A minibinder for a Bacillaceae cupin

An exposed β-strand poses a double chemical problem: its backbone needs hydrogen-bond partners to replace water, while its side chains need neighbours of suitable shape and polarity. The target here, a cupin from Bacillaceae, offered such a strand, flanked by loops carrying both greasy and polar groups.

Target sequence: MKQLNTLESTSLLDIYLSTGNVVEPHIHQNAAELVYCISGSAVVSLLNPFTNQILNLPIKPGQVANIPQAWWHYEIASADHTHLLAIFDAPTPEVIFGSDILRLTPANMMAHTYCLNEQQWKQAVSPIQSTTVISPPANCNQNRDMINQSTQPPTQQQNLYYQDSYYFPLYWGY

Starting binder, 78 residues: GFFELRWYFFYNEEDFDEETLDKAYALFLRLVDSADDAEDLEIEEEEDDDGDGREYKFKVKFRKNGNKVKKTIIVEVR

The predicted pose of the binder on its target:
Amino acid sequence: MKQLNTLESTSLLDIYLSTGNVVEPHIHQNAAELVYCISGSAVVSLLNPFTNQILNLPIKPGQVANIPQAWWHYEIASADHTHLLAIFDAPTPEVIFGSDILRLTPANMMAHTYCLNEQQWKQAVSPIQSTTVISPPANCNQNRDMINQSTQPPTQQQNLYYQDSYYFPLYWGY
Amino acid sequence: GFFELRWYFFYNEEDFDEETLDKAYALFLRLVDSADDAEDLEIEEEEDDDGDGREYKFKVKFRKNGNKVKKTIIVEVR
Repeated sequence: MKQLNTLESTSLLDIYLSTGNVVEPHIHQNAAELVYCISGSAVVSLLNPFTNQILNLPIKPGQVANIPQAWWHYEIASADHTHLLAIFDAPTPEVIFGSDILRLTPANMMAHTYCLNEQQWKQAVSPIQSTTVISPPANCNQNRDMINQSTQPPTQQQNLYYQDSYYFPLYWGY
Repeated sequence: GFFELRWYFFYNEEDFDEETLDKAYALFLRLVDSADDAEDLEIEEEEDDDGDGREYKFKVKFRKNGNKVKKTIIVEVR
């Protein structure tokens, strides 16, 4: 008898990272996501659109973070040999990458909307020439140590989210 | 440094058509876009039909800015 694929709304993403590698900020418009840490360690960061707060969720092997559908998020490896498995509740997850937003939105629209200097904006985003996906370049020596900033122990509220393990934080009104 | 990602999409024959494959391929082309100006660029596209199902595999490998990068989309239809 032929083996059939019976999970109608599932896909998997297998990710290998070195320390400091970032899966760039993005969303999946049609899928929620579980990020399970197989080895190494990472911080999964979410923009909660109901509170406008960034939540930083450290995960170690055997732990998982939940990214609700369409939430802006990114992941940074805090150790070498970091292996993450992402599980999506869609058969073909859609994606909008931050690199594409930054590089493809016309600079005059950004400058007008946010009252920015247009030429300074062009210069700031000019290194983003293609869809990034995972960054930074190995020879990027201009960045601060993002590992220390991203891997600091979460606040007590962030720890409660992490310890409650896969749900929207309860203390935000429900 | 080294990056690798592999994205697996699973369908049965009832839910799979040319539009579904086109979506997966469009995502692959976005992953290839990051290889602009890369060194040692290799792109591979494979289709395997073993009578019990079909697998499409789209791979890009490259070296850029001190990183070795591999990205693969695997579409399994069974």

All structures and binding effects described here came from calculation, with nothing measured at the bench.

In the starting model, the binder's first strand paired with the target backbone at Leu12, Asp14 and Tyr16. Its first helix lay against target Phe97 and Asp100, and its loops reached the target's N-terminus and Pro137. Each step made one or more swaps in the best design so far.

Step 1. With asparagine 65 changed to histidine, the binder was predicted to bind about as well as the starting design. Both versions of this loop residue rested on target Pro137 and hydrogen-bonded to target Ala138, backbone to backbone. That bond needs no particular side chain, which probably explained the tolerance. The swap was not kept.

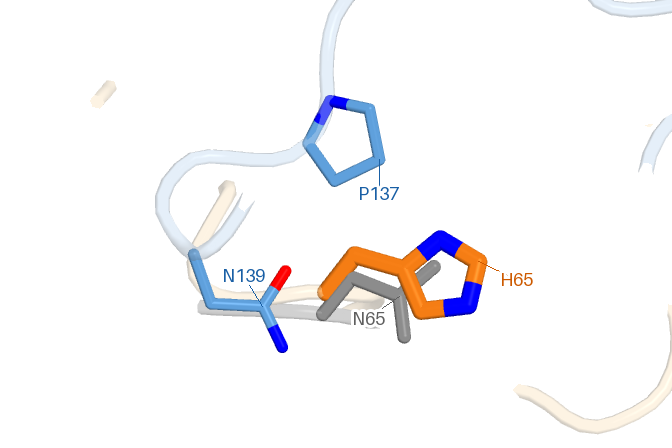
Asparagine 65 to histidine near target Pro137 and Asn139, with the old side chain gray, the new one orange and target residues blue. In every panel, a dashed line is a polar contact in that particular model; some don't hold up in repeat predictions, and the text doesn't count them.

Step 2. A variant changing phenylalanine 2 to tryptophan, arginine 6 to tyrosine and tryptophan 7 to phenylalanine was set against the starting design, and its predicted binding was far inferior. It could not be placed reliably on the target. Binder Phe2 had only grazed the surface, but Arg6 had formed a salt bridge with target Asp14, and Trp7 had lain against target Leu13, His28, Phe88 and Pro93. Shrinking that ring may have been costly, though no swap was isolated. All were dropped.

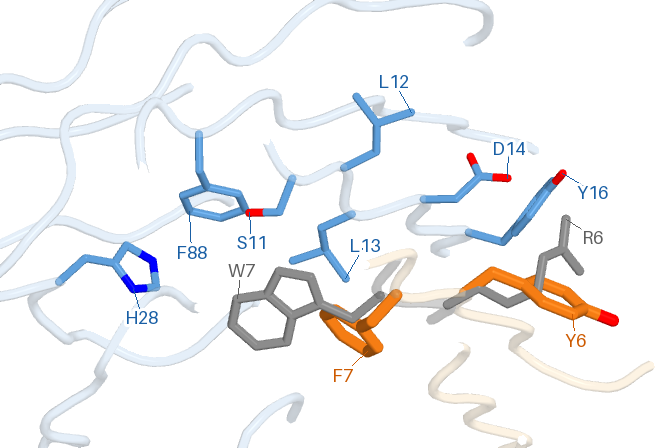
Tryptophan 7 to phenylalanine and arginine 6 to tyrosine, overlaid on the earlier model near target Leu13, Asp14, Tyr16 and Phe88.

Step 3. Swapping phenylalanine 3 to glutamine, glycine 53 to serine and lysine 71 to threonine gave a likely tighter binder in the model. On the first strand, Gln3 retained the old contact with target Ile134 and added a hydrogen bond to target Asn21, plausibly suiting a partly polar spot. Neither Ser53 nor Thr71 touched the target steadily. Binder Asn12 gained a bond to the target Asn5 backbone, while Arg6 lost its salt bridge, which thus seemed dispensable. All three swaps were carried forward.

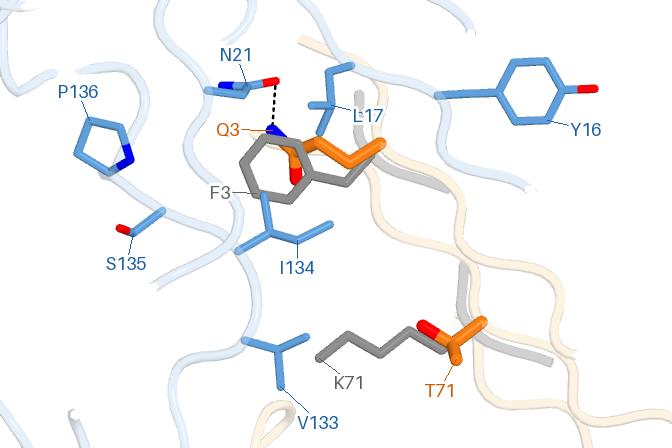
Phenylalanine 3 to glutamine and lysine 71 to threonine, with target Asn21, Val133 and Ile134.

Step 4. Versus the best design so far, changing glutamine 3 to threonine, tyrosine 8 to lysine and tyrosine 11 to glutamine was predicted to weaken binding. Binder Thr3 still touched target Asn21 but no longer hydrogen-bonded to it. Further along the strand, Gln11 gave up the tyrosine's bonds to target Asn5 and Thr92 and hardly reached target Pro91. These losses apparently outweighed a new salt bridge from Lys8 to target Asp14, and the variant was set aside.

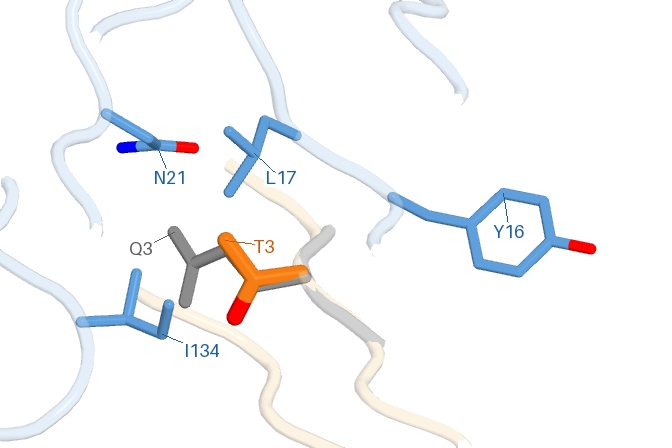
Glutamine 3 to threonine beside target Leu17, Asn21 and Ile134.

Step 5. The variant with phenylalanine 2 to tyrosine, arginine 30 to lysine and leucine 41 to valine was compared next, and its computed binding was superior. In the helix, Lys30 preserved arginine's salt bridge to target Asp100 and contact with target Phe97, and also reached target Thr131. Binder Tyr2 lost a backbone bond to target Ser18, but Gln3 picked up a bond to that serine, and binder Lys23 paired with target Glu94. Val41 made no lasting contact. Credit could not be divided, and all three swaps were adopted.

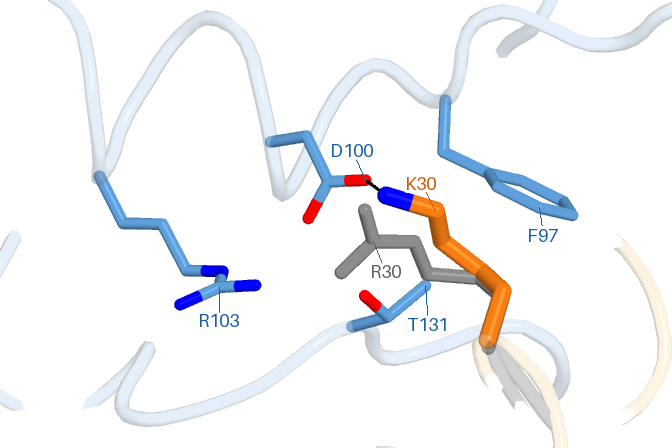
Arginine 30 to lysine among target Phe97, Asp100, Arg103 and Thr131.

Step 6. Phenylalanine 10 to methionine, asparagine 12 to glutamine and arginine 78 to leucine together yielded a binder predicted to be looser. Met10 lost the ring's contacts with target Asn5 and Leu12, while Gln12 behaved much like asparagine. At the binder's C-terminus, Leu78 touched target Asn5 but lost the bond to the target Gln3 backbone. Binder Trp7 also slipped off target Phe88 and Pro93, suggesting a less well seated strand. Nothing was retained.

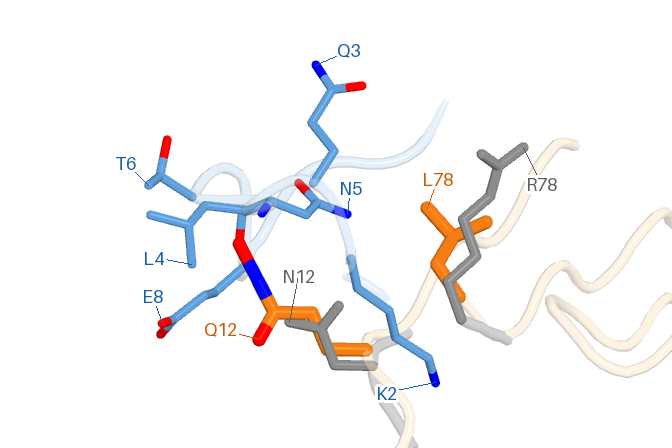
Arginine 78 to leucine and asparagine 12 to glutamine near target Gln3, Leu4 and Asn5.

Step 7. With asparagine 12 to serine, aspartate 52 to glutamate and arginine 78 to tryptophan, the binder was expected to bind worse than the best design so far. These loop positions had hydrogen-bonded to target Asn5, Lys2 and Gln3, respectively, and each bond disappeared. Binder Trp78 settled against target Asn5, but its bulk seemed a poor substitute for polar contacts along this tail. The swaps were discarded.

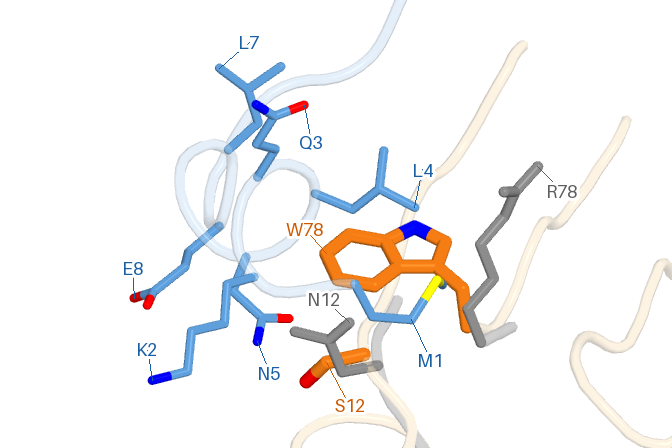
Arginine 78 to tryptophan and asparagine 12 to serine along target Lys2, Gln3 and Asn5.

Step 8. A variant carrying leucine 5 to asparagine, phenylalanine 10 to alanine and tyrosine 11 to leucine proved far inferior in predicted binding. Binder Leu5 had nestled among target Leu13, Ile15 and Ile134, whereas the polar asparagine reached only Leu13. The pose shifted too: binder Ala10 bonded to the target Pro91 backbone, and Leu11 moved onto target Thr10 and Ser11. Stripping so much hydrophobic surface from the strand probably unsettled it. The variant was rejected.

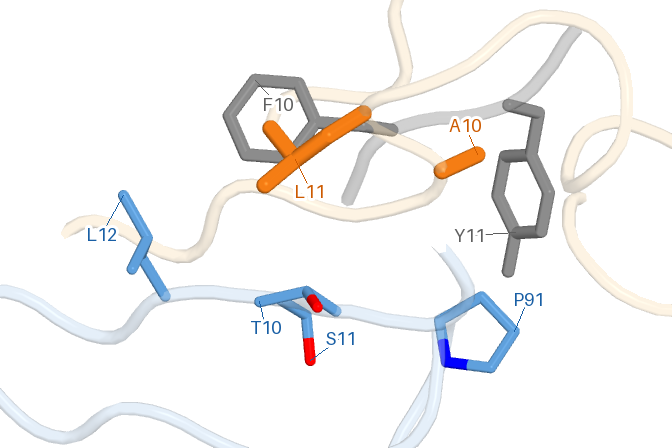
Tyrosine 11 to leucine and phenylalanine 10 to alanine near target Thr10, Ser11, Leu12 and Pro91, with the old binder overlaid on the new pose.

Step 9. Swapping leucine 5 to phenylalanine, arginine 6 to leucine and arginine 78 to serine gave a much looser binder by prediction, with no dependable placement. Binder Arg6 had been bonding to target Asp14 only through its backbone, and Arg78 had held target Gln3. A rigid ring may have crowded the hydrophobic space that Leu5 filled, but the other swaps could also have contributed. None was kept.

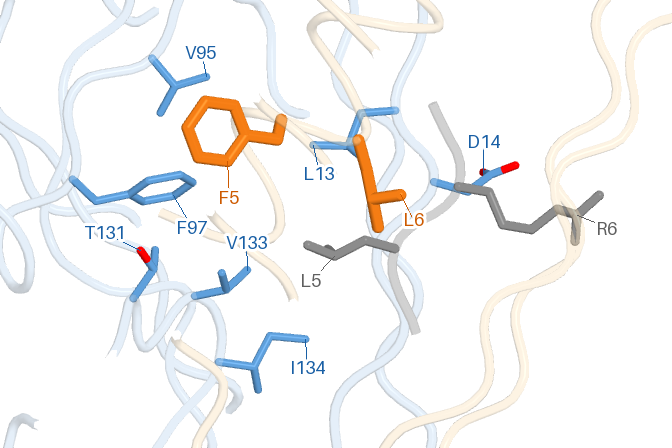
Leucine 5 to phenylalanine and arginine 6 to leucine, overlaid on the earlier model near target Leu13, Asp14 and Ile134.

Step 10. Versus the best design so far, aspartate 15 to serine was predicted to bind about equally well. The loop aspartate had sat near the like charge of target Glu8, and serine made no steady contact. Removing that repulsion brought no clear benefit, perhaps because water already screened it. Aspartate stayed.

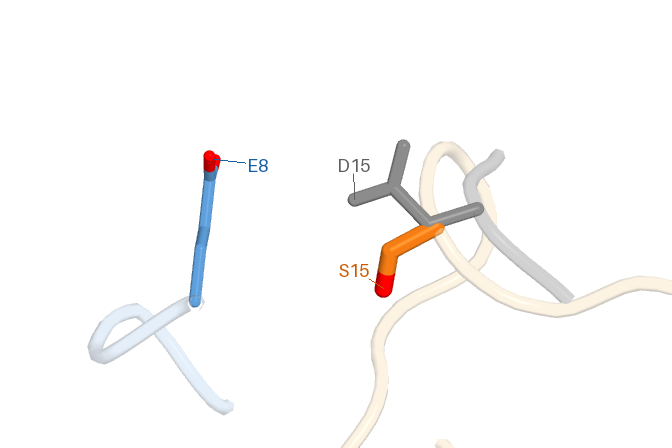
Aspartate 15 to serine near target Glu8.

Step 11. The variant with phenylalanine 10 to glutamine, tyrosine 11 to phenylalanine and arginine 78 to histidine was essentially indistinguishable from the best design so far in computed binding. Binder Gln10 only brushed target Asn5, while Phe11 and His78 lost their hydrogen bonds but stayed against target Pro91 and Gln3, respectively. The contacts did not explain why these losses cost so little. Alongside steps 4 and 8, the result suggested that the ring at position 11 mattered more than its hydroxyl. The swaps were not adopted.

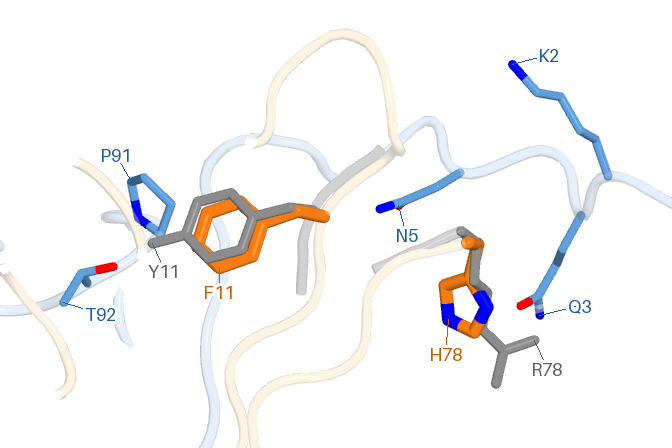
Tyrosine 11 to phenylalanine and arginine 78 to histidine, with target Gln3, Asn5, Pro91 and Thr92.

Step 12. Changing tryptophan 7 to serine, phenylalanine 9 to glutamine and arginine 78 to glutamine left the binder likely far looser, and the model found no convincing pose. Binder Trp7 and Phe9, on the same face of the strand, had together covered target Ser11, Leu13, Phe88, Thr92 and Pro93. Smaller polar groups presumably could not bury that surface, although losing Arg78 may have added to the damage. All three swaps were abandoned.

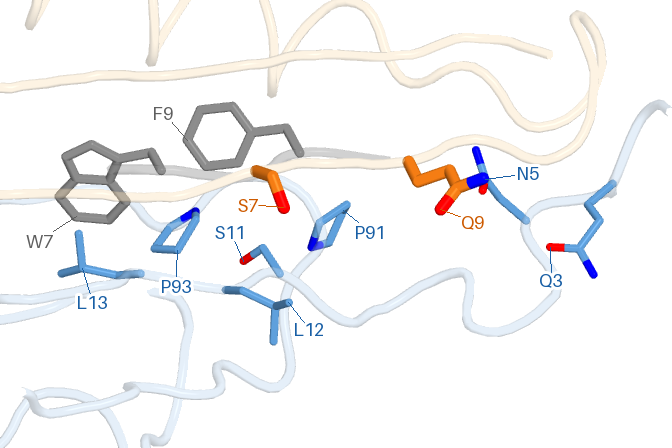
Tryptophan 7 to serine and phenylalanine 9 to glutamine, overlaid on the earlier model near target Ser11, Leu13 and Pro93.

Step 13. With asparagine 65 changed to leucine, predicted binding was about level with the best design so far. Like histidine earlier, leucine preserved the contact with target Pro137 and the backbone bond to target Ala138, so this position seemed indifferent to polarity. Asparagine remained.

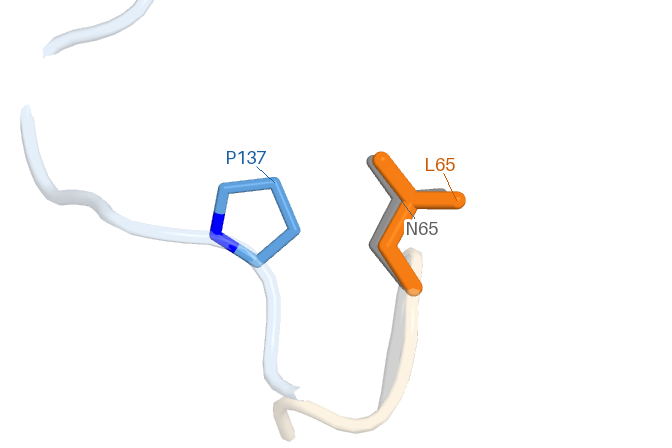
Asparagine 65 to leucine beside target Pro137.

Step 14. A variant combining leucine 5 to phenylalanine, lysine 23 to glutamate and leucine 27 to alanine was judged far inferior in modelled binding, with no trustworthy complex. In the helix, Lys23 had paired with target Glu94, which glutamate would be expected to repel, while Leu27 had only skimmed target Val95. Binder Phe5 had now appeared in both this variant and that of step 9, making it suspect, though it was never tested alone. The swaps were dropped.

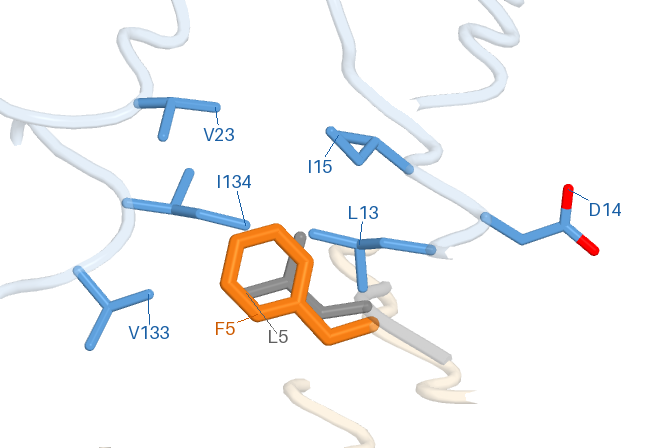
Leucine 5 to phenylalanine among target Leu13, Ile15, Val23 and Ile134.

Step 15. Swapping leucine 31 to phenylalanine gave a binder predicted to be tighter. This helix position had touched target Val133, and the larger ring reached target Phe97 as well, probably burying more hydrophobic surface. The gain came even though binder Gln3 lost its bond to target Asn21 and Lys23 its salt bridge. The swap was kept, and as the only change it earned the credit.

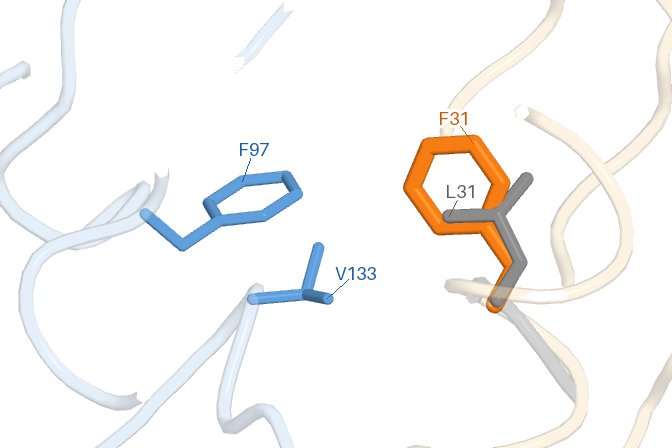
Leucine 31 to phenylalanine with target Phe97 and Val133.

The best design overall combined the swaps of steps 3, 5 and 15. It had a confidently modelled interface and was predicted to bind far better than the start.

Final sequence: GYQELRWYFFYNEEDFDEETLDKAYALFLKFVDSADDAEDVEIEEEEDDDGDSREYKFKVKFRKNGNKVKTTIIVEVR

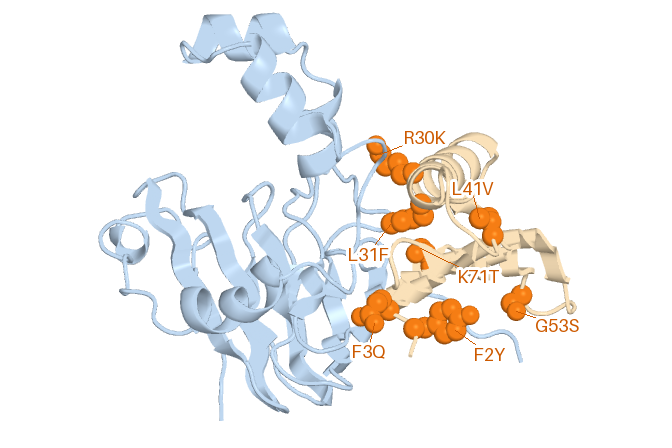
The whole final complex, with the target pale blue, the binder pale orange and side chains that differ from the start as orange spheres.

The predictions favored a binder strand paired with target Leu12, Asp14 and Tyr16 and anchored by hydrophobic side chains. These were binder Leu5 against target Leu13, Ile15 and Ile134, Trp7 and Phe9 around target Pro93, and an aromatic ring at position 11 on target Pro91. In the helix, they most directly supported Phe31, spanning target Phe97 and Val133, next to a positive residue at position 30 facing target Asp100. At the polar margins, they leaned toward binder Gln3 near target Ser18 and Asn21, and toward Asn12 and a polar residue at position 78 along the target's N-terminus. Most of these preferences were inferred from grouped swaps.

The changes to avoid, by the same predictions, were shrinking the aromatic residues at binder positions 7, 9 and 11, or making Leu5 polar or bulkier. Varying binder position 65 or removing the charge at 15 offered little, and an extra salt bridge did not guarantee tighter predicted binding.